Substitutions in a minibinder against a DUF1844 domain-containing protein

The target was a DUF1844 domain-containing protein from Bacteria candidate phyla.

Target sequence: MAEPPEEAFRITDRRRREDDAPPGRDAAPPTQVPPPPDVLPPPTTSPQPSLVDLFMMLASEAVVALGDAPDPATGQRQRVLPHAAEVIDLLLLLRAKTEGNRTVEESQILDELLYDLQLRYVRATKSAG

Starting binder sequence: NPPRSWKDYLFEYMTNYFASRARALLRALRDNDGDGDARAAILEQLMQLIEIFLEFIVFFLNDDDQ

Co-folded model of the target and the binder:
């Protein structure tokens, strides 16, 4: 009549580590993830994702956060300088992490983009009025 | 090789974004033939989308060194 303990399960959260399904650092070709198309549409100019498309997605976020263009989803124009700085920092991180793995065109676009965004950011902080 | 500026690439990216949304709204308009309230709401969204796109185009037309 002595019943052993039955359930010392404390492991189920380990399965959620997805040790076999990383979020896509190296999973380059899967466009099968069903992200909502309303956030940002996939670009239709290329049959596969490109680094330039990623830069342009972040560029639109930065331009909107600078208040230089309206939010394409809502139409509201609002300057959110801390967010603009975050997006610019993301682009700087991407430049560092992709060093040596960009085409010449990709590098030129990224450098020009960062220069112009940083200049716009500085001007926005100075002309806040 | 004269590279296009990043703003030229952004213009293409955003034009595709707005075109994709406009096509979805036009499909919704077709699918709601006979539902006047739904069609009016879709037309209002389409008008808003066009206005937003035109304001975004102003960004591409303005001086970059404001």
């Amino acid at each position: 009549m002595a019943e052993p303990p039955e359930e010392a399960f404390r492991i189920t959260d380990r399965r959620r580590r997805e040790d076999d399904a990383p979020p896509g650092r190296d999973a380059a070709p899967p466009t099968q993830v069903p992200p909502p198309p309303d956030v940002l549409p996939p670009p239709t100019t290329s049959p596969q994702p490109s680094l330039v498309d990623l830069f342009m997605m972040l560029a639109s976020e930065a331009v909107v956060a600078l208040g230089d263009a309206p939010d394409p989803a809502t139409g509201q124009r609002q300057r959110v300088l801390p967010h603009a700085a975050e997006v610019i920092d993301l682009l700087l991180l991407l430049r560092a992490k992709t060093e040596g793995n960009r085409t010449v065109e990709e590098s030129q676009i990224l450098d020009e983009l960062l220069y112009d965004l940083q200049l716009r950011y500085v001007r926005a902080t100075k002309s806040a009025g | 090789n004269p590279p296009r500026s990043w703003k030229d690439y952004l213009f293409e990216y955003m034009t595709n974004y707005f075109a994709s949304r406009a096509r979805a709204l036009l499909r919704a308009l077709r699918d709601n033939d006979g539902d006047g309230d739904a069609r009016a709401a879709i037309l209002e969204q389409l008008m808003q989308l066009i206005e937003i796109f035109l304001e975004f185009i102003v960004f591409f037309l303005n001086d970059d060194d404001q």

All structures and binding effects described here were computed, and confirming them would take experiments.

The first variant changed the starting binder by E12R+I52L. E12, in helix 1, had no consistent target partner, while I52, in helix 2, rested against target loop residues P70, P72 and G75. Predicted binding was much weaker, so the starting design remained the current lead. The variant could not be placed reliably on the target, leaving it unclear whether the charge reversal or the altered branching was responsible.

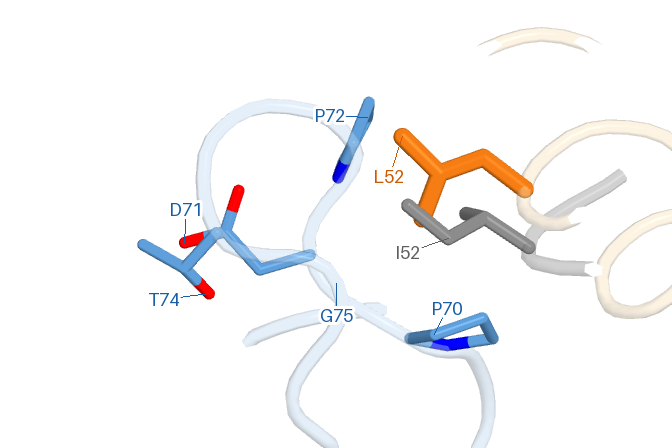
I52L is shown with the old side chain in gray, the new one in orange, and target residues including P70, P72 and G75 in blue. These views use one predicted model apiece and draw its polar contacts as dashes; some don't hold up in repeat predictions, and the text doesn't count them.

Next came L10Y+Y17M+Q66R. In binder helix 1, L10 lay against target M56 and S60, and Y17 against target P72; the terminal Q66 grazed target R123. Predicted affinity was lower, and no dependable binding mode emerged. Tyrosine may have been too bulky and polar for the leucine's place on the target helix, though the other substitutions could also have contributed.

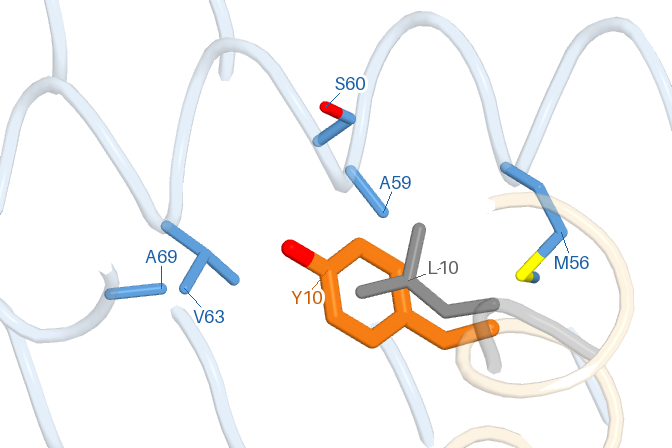
L10Y is shown with target M56, A59, S60 and V63.

I52S+F56W altered binder helix 2, where I52 met target P70, P72 and G75, and F56 met target V64, A69 and P70. The modelled interface improved, and this variant became the current lead. The binder shifted, with W56 keeping the phenylalanine's partners, reaching target S60 and V63, and hydrogen bonding to the backbone of target P70. S52 only brushed the target loop. Tryptophan offers a broader ring and an NH donor, which probably suited this junction of helix and loop, but its effect was not separated from the serine's.

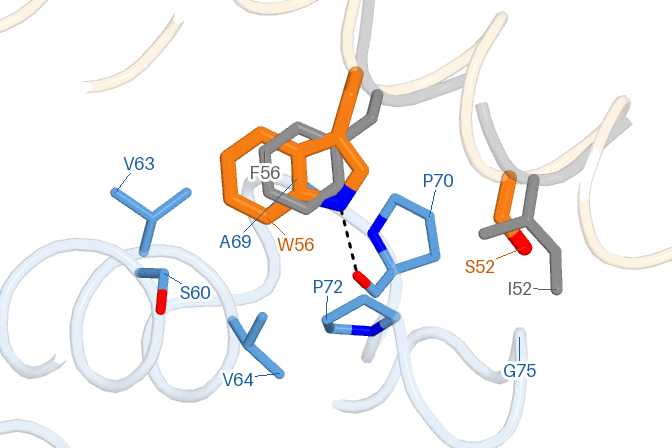
F56W and I52S are shown with target S60, V63, V64, A69, P70, P72 and G75.

Q48E+L49N+F59L also fell in helix 2. Binder Q48 had hydrogen bonded to the backbone of target T74, L49 had skimmed target P72, and F59 had sat against target V63, D68 and R120. The variant was predicted to bind much more weakly, and its position on the target was uncertain. Leucine may have covered less surface than the phenyl ring, and glutamate lacks the amide with which glutamine can donate a hydrogen bond.

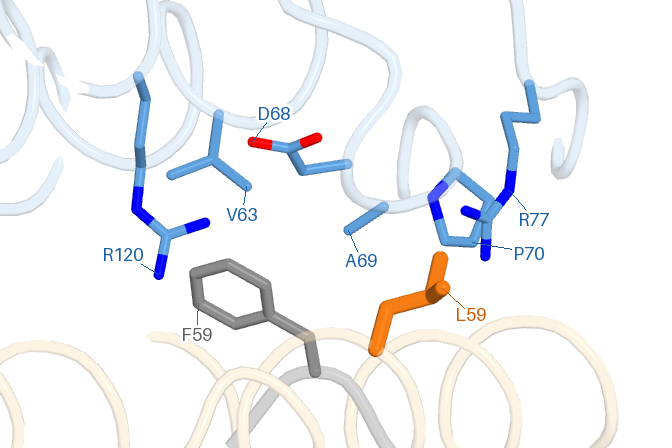
F59L is overlaid on the earlier pose, beside target V63, D68 and R120.

In L10H+Q48L, the residues replaced were the binder leucine touching target M56 and S60 and the glutamine bonded to the backbone of target T74. The pair was predicted to be strongly deleterious, with no trustworthy bound structure. As with L10Y, a polar ring may have fitted poorly at position 10, while a leucine side chain at 48 could not form a hydrogen bond.

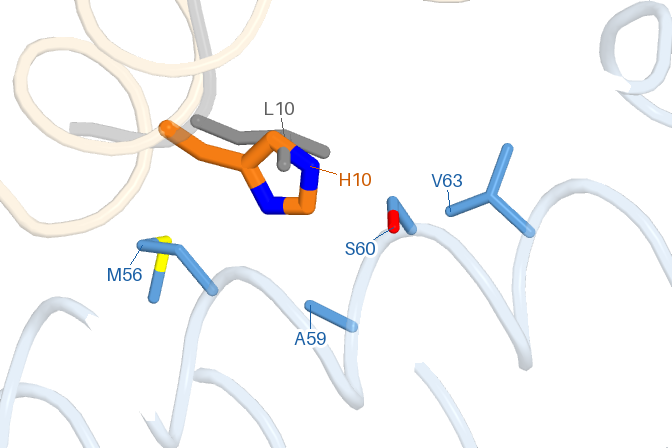
L10H is overlaid on the earlier pose, beside target M56, A59, S60 and V63.

K7Q+S52A+F59E spanned both binder helices. K7 had been near the similarly charged target R120, S52 had lightly touched target P70 and G75, and F59 had contacted target V63, D68 and R120. Predicted affinity was far lower, and the complex could not be modelled with confidence. Any relief of charge repulsion was plausibly outweighed by trading the ring at 59 for a carboxylate near target V63 and D68.

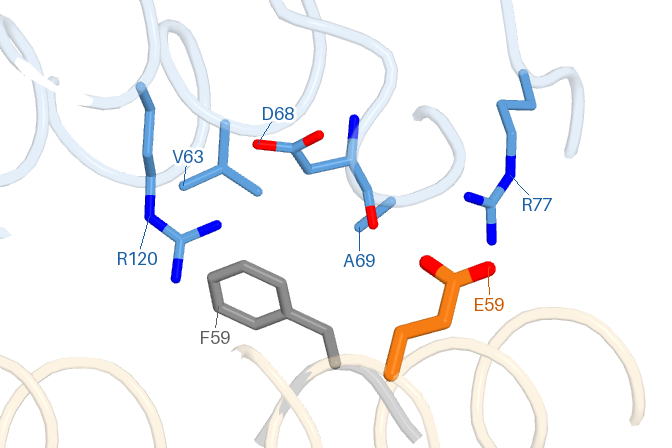
F59E is overlaid on the earlier pose, beside target V63, D68, R77 and R120.

The next variant was Y17Q+E55Y+D64E. Binder Y17 had leaned on target P72, E55 had touched target P70 and formed a salt bridge with target R77, and D64, in the tail, had no regular partner. The modelled interface deteriorated. Q17 made no lasting contact, Y55 kept target P70 but lacked the salt bridge, and E64 stayed free. Binder S52 settled onto target P70, while binder R21 lost its hydrogen bond to the backbone of target P72. Losing the ring at 17 and the charge pair at 55 was the likely cost.

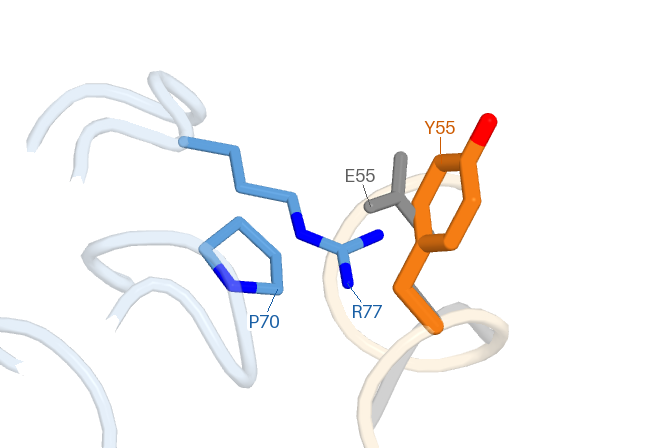
E55Y is shown with target P70 and R77.

R4K+S5T+Y17W combined substitutions in the binder's N-terminal loop, where R4 and S5 grazed target E112, with one at the tyrosine touching target P72. Predicted binding was stronger, and all three were carried into the current lead. K4 had no stable contact and T5 still grazed target E112. In a shifted pose, W17 touched target P72 and A73 as well as P36, P37, L40 and P41 in a proline-rich stretch of the target. Binder Y13 reached target L40, binder N16 reached target P43, and binder R21 moved its hydrogen bond from the backbone of target P72 to that of P34. Aromatic rings stack well against prolines, making tryptophan a plausible contributor, although it was not tested alone.

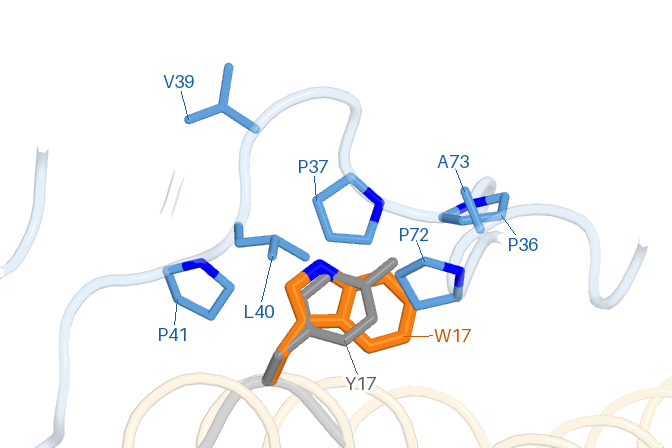
Y17W is shown with target P36, P37, L40, P41, P72 and A73, with the old binder overlaid on the new pose.

Y9R+W17Y changed two aromatic residues in binder helix 1. Y9 had nestled against target V52, M56 and I109 and hydrogen bonded to target E105, while W17 had bridged the target's proline-rich stretch and P72 loop. Predicted affinity was much lower. R9 formed a salt bridge with target E105 but kept only M56 of the hydrophobic partners, and Y17 touched only target P72. Binder L10 gained target A59, but binder R21, L25 and A28 all lost target P34. The new charge pair apparently could not make up for the lost nonpolar packing.

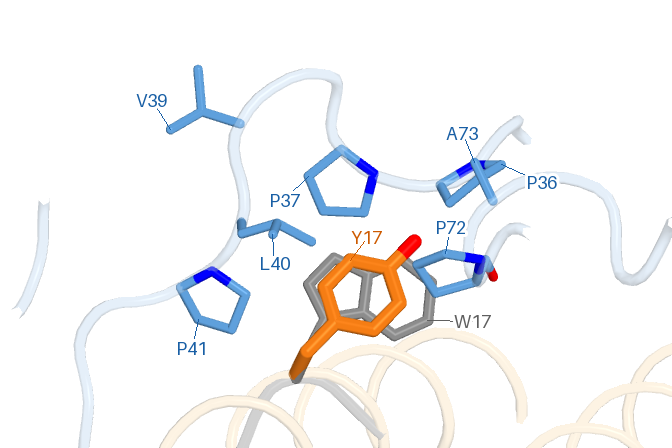
W17Y is shown with target P36, P37, L40, P41, P72 and A73.

M47R+V58A+F60A replaced three hydrophobic residues in binder helix 2, none in regular contact with the target. The combination was predicted to be highly deleterious, and no reliable placement was found. Contacts did not explain this; the binder's own helical packing may have suffered.

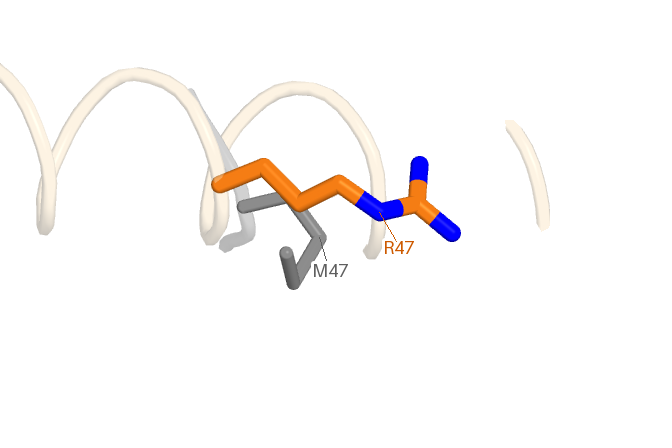
M47R is shown, with no target residue close enough to draw.

With W17Y+S52A, tyrosine again replaced the binder tryptophan lying among the target prolines, and alanine replaced the serine that brushed target P70 and G75. This variant was predicted to bind more weakly. A52 made the same light contacts, but Y17 reached only target P72, and binder Y13, N16 and R21 lost their links to the proline-rich stretch. That pattern pointed to the smaller ring as the likelier cause.

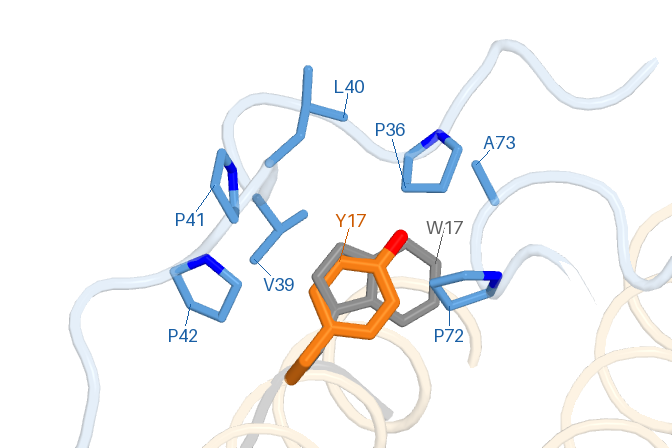
W17Y is shown with target P36, L40, P41, P42, P72 and A73.

W17I+E55M replaced the same tryptophan together with the binder glutamate that touched target P70 and paired with target R77. Predicted binding was far weaker. The pose moved, I17 contacted only target P72, and M55 lay against target P70 and R77 without a charge pair. Binder R21 and S52 gained packing on target A73 and P70 respectively, but the links to target P34, L40 and P43 disappeared. Aliphatic side chains seemed to be poor stand-ins for the broad ring, the carboxylate or both.

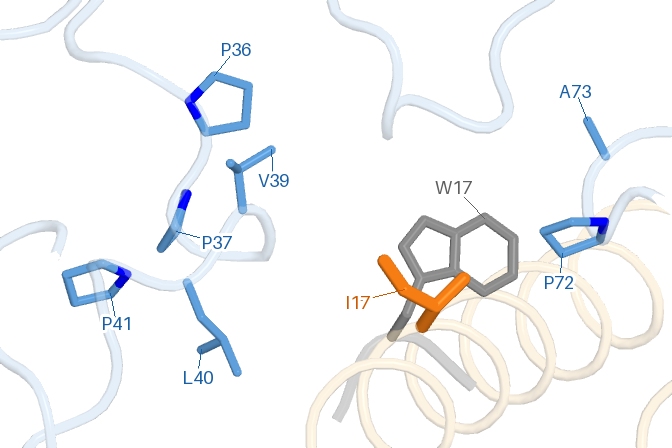
W17I is shown with target P36, P37, L40, P41, P72 and A73.

I57L+N62A involved binder helix 2 and the tail after it, at positions with no persistent target contact. Predicted affinity was higher, making this variant the current lead. Neither new residue engaged the target, and binder Y13, N16 and W17 lost target L40, P43 and P36 respectively, so the contacts did not account for the gain. An effect within the binder was possible. The result also cast doubt on how much the proline-rich stretch, which may be flexible, had contributed.

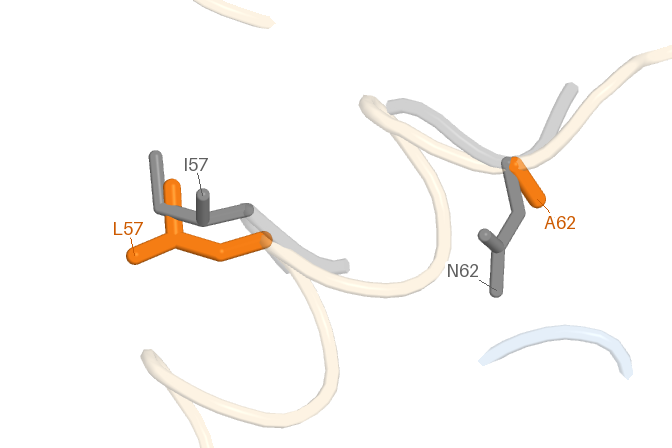
I57L and N62A are shown, with no target residue close enough to draw.

A41R+D63P changed another pair without regular target partners, again in binder helix 2 and the tail. It was predicted to be roughly neutral and was not carried forward. Neither R41 nor P63 made a lasting contact, suggesting that these positions had little bearing on the interface.

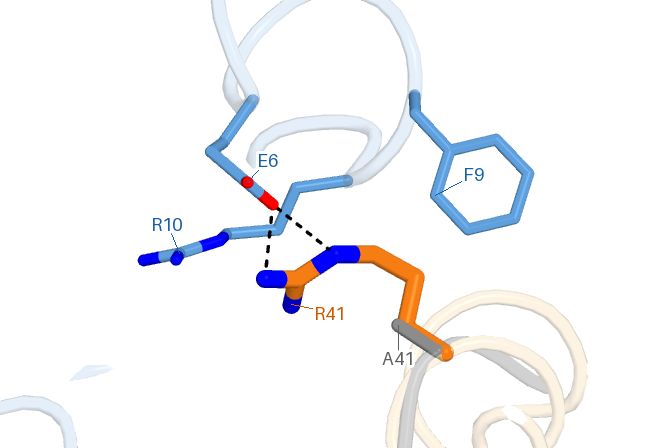
A41R is shown with target E6, F9 and R10, with the old binder overlaid on the new pose.

L54Q+L61E replaced two leucines in binder helix 2, neither of which consistently touched the target. Predicted affinity was far lower. Q54 and E61 did not engage the target either, so contacts offered no explanation. Polar side chains may have disturbed hydrophobic packing that held the binder in shape.

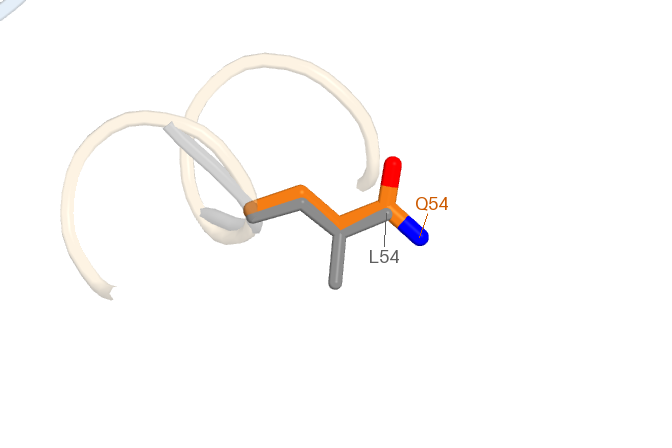
L54Q is shown with the old binder overlaid on the new pose and no target residue close enough to draw.

A41R+Q45A altered two residues earlier in binder helix 2, both lacking stable target contacts. Predicted binding was essentially unchanged, and the current lead was kept. Although the pose shifted, neither R41 nor A45 found a partner, consistent with both lying outside the binding surface.

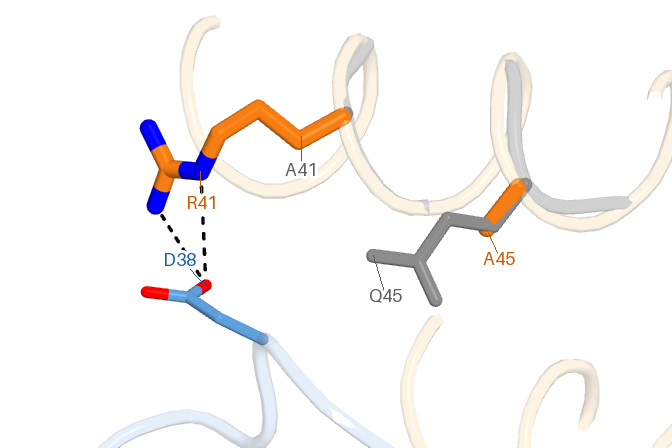
A41R and Q45A are shown with target D38, with the old binder overlaid on the new pose.

Y9K+Y13M returned to binder helix 1, where Y9 had contacted target V52, M56, I109 and E105, and Y13 had covered target M56 and M57. The variant was predicted to bind far more weakly, and no convincing complex emerged. Removing both rings probably left the hydrophobic patch around target M56 poorly covered, in keeping with the earlier variant containing Y9R.

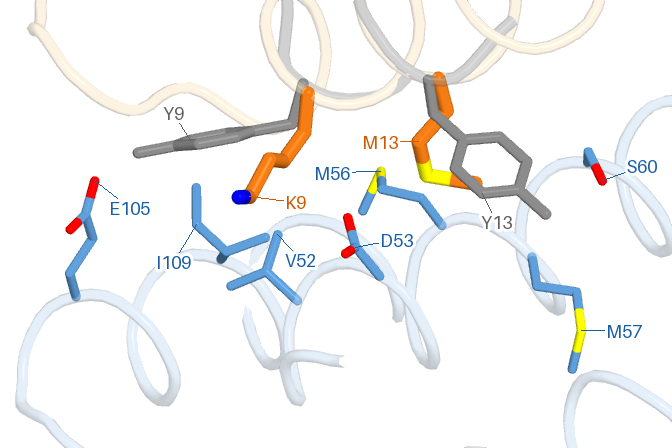
Y9K and Y13M are overlaid on the earlier pose, beside target V52, M56, M57, E105 and I109.

The best design overall carried R4K+S5T+Y17W+I52S+F56W+I57L+N62A. Its predicted binding was much stronger than that of the starting design, and its interface was modelled with confidence.

Final binder sequence: NPPKTWKDYLFEYMTNWFASRARALLRALRDNDGDGDARAAILEQLMQLIESFLEWLVFFLADDDQ

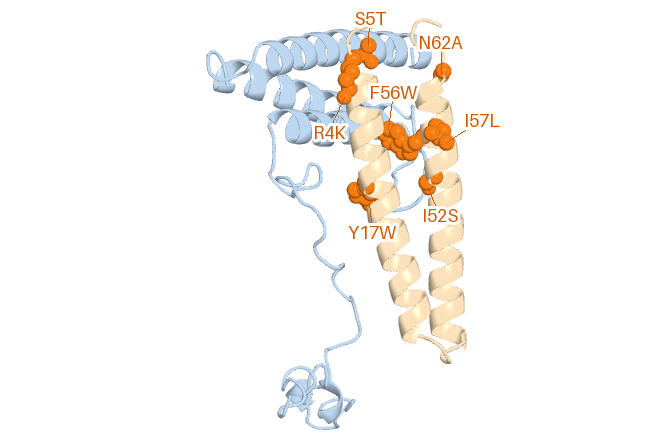
The final complex is shown with the target in pale blue, the binder in pale orange, and side chains that differ from the start as orange spheres.

The predictions favored a binder that laid aromatic and other nonpolar side chains across the target's helices and its P70 to P72 loop. On binder helix 1, that meant tyrosines at 9 and 13 and leucine at 10 around target M56, and tryptophan at 17, whose only consistent partner in the final model was target P72. Binder W6 lay among target A59, V63 and L113 and hydrogen bonded to target E112 and D116, while binder M14 and F18 touched target P72, but these three were never varied. On binder helix 2, the favored residues were tryptophan at 56, accompanied by serine at 52, and phenylalanine at 59. Polar support came from glutamine at 48, bonded to the backbone of target T74, and glutamate at 55, paired with target R77.

The predictions disfavored variants with positive charges at binder position 9, polar rings at 10, smaller side chains at 17, or no ring at 59, as well as those that gave up the polar interactions at 48 or 55. They also favored keeping hydrophobic residues at 47, 54, 58, 60 and 61, despite their lack of regular target contact. Because every variant combined substitutions, each preference at a single position remained an inference.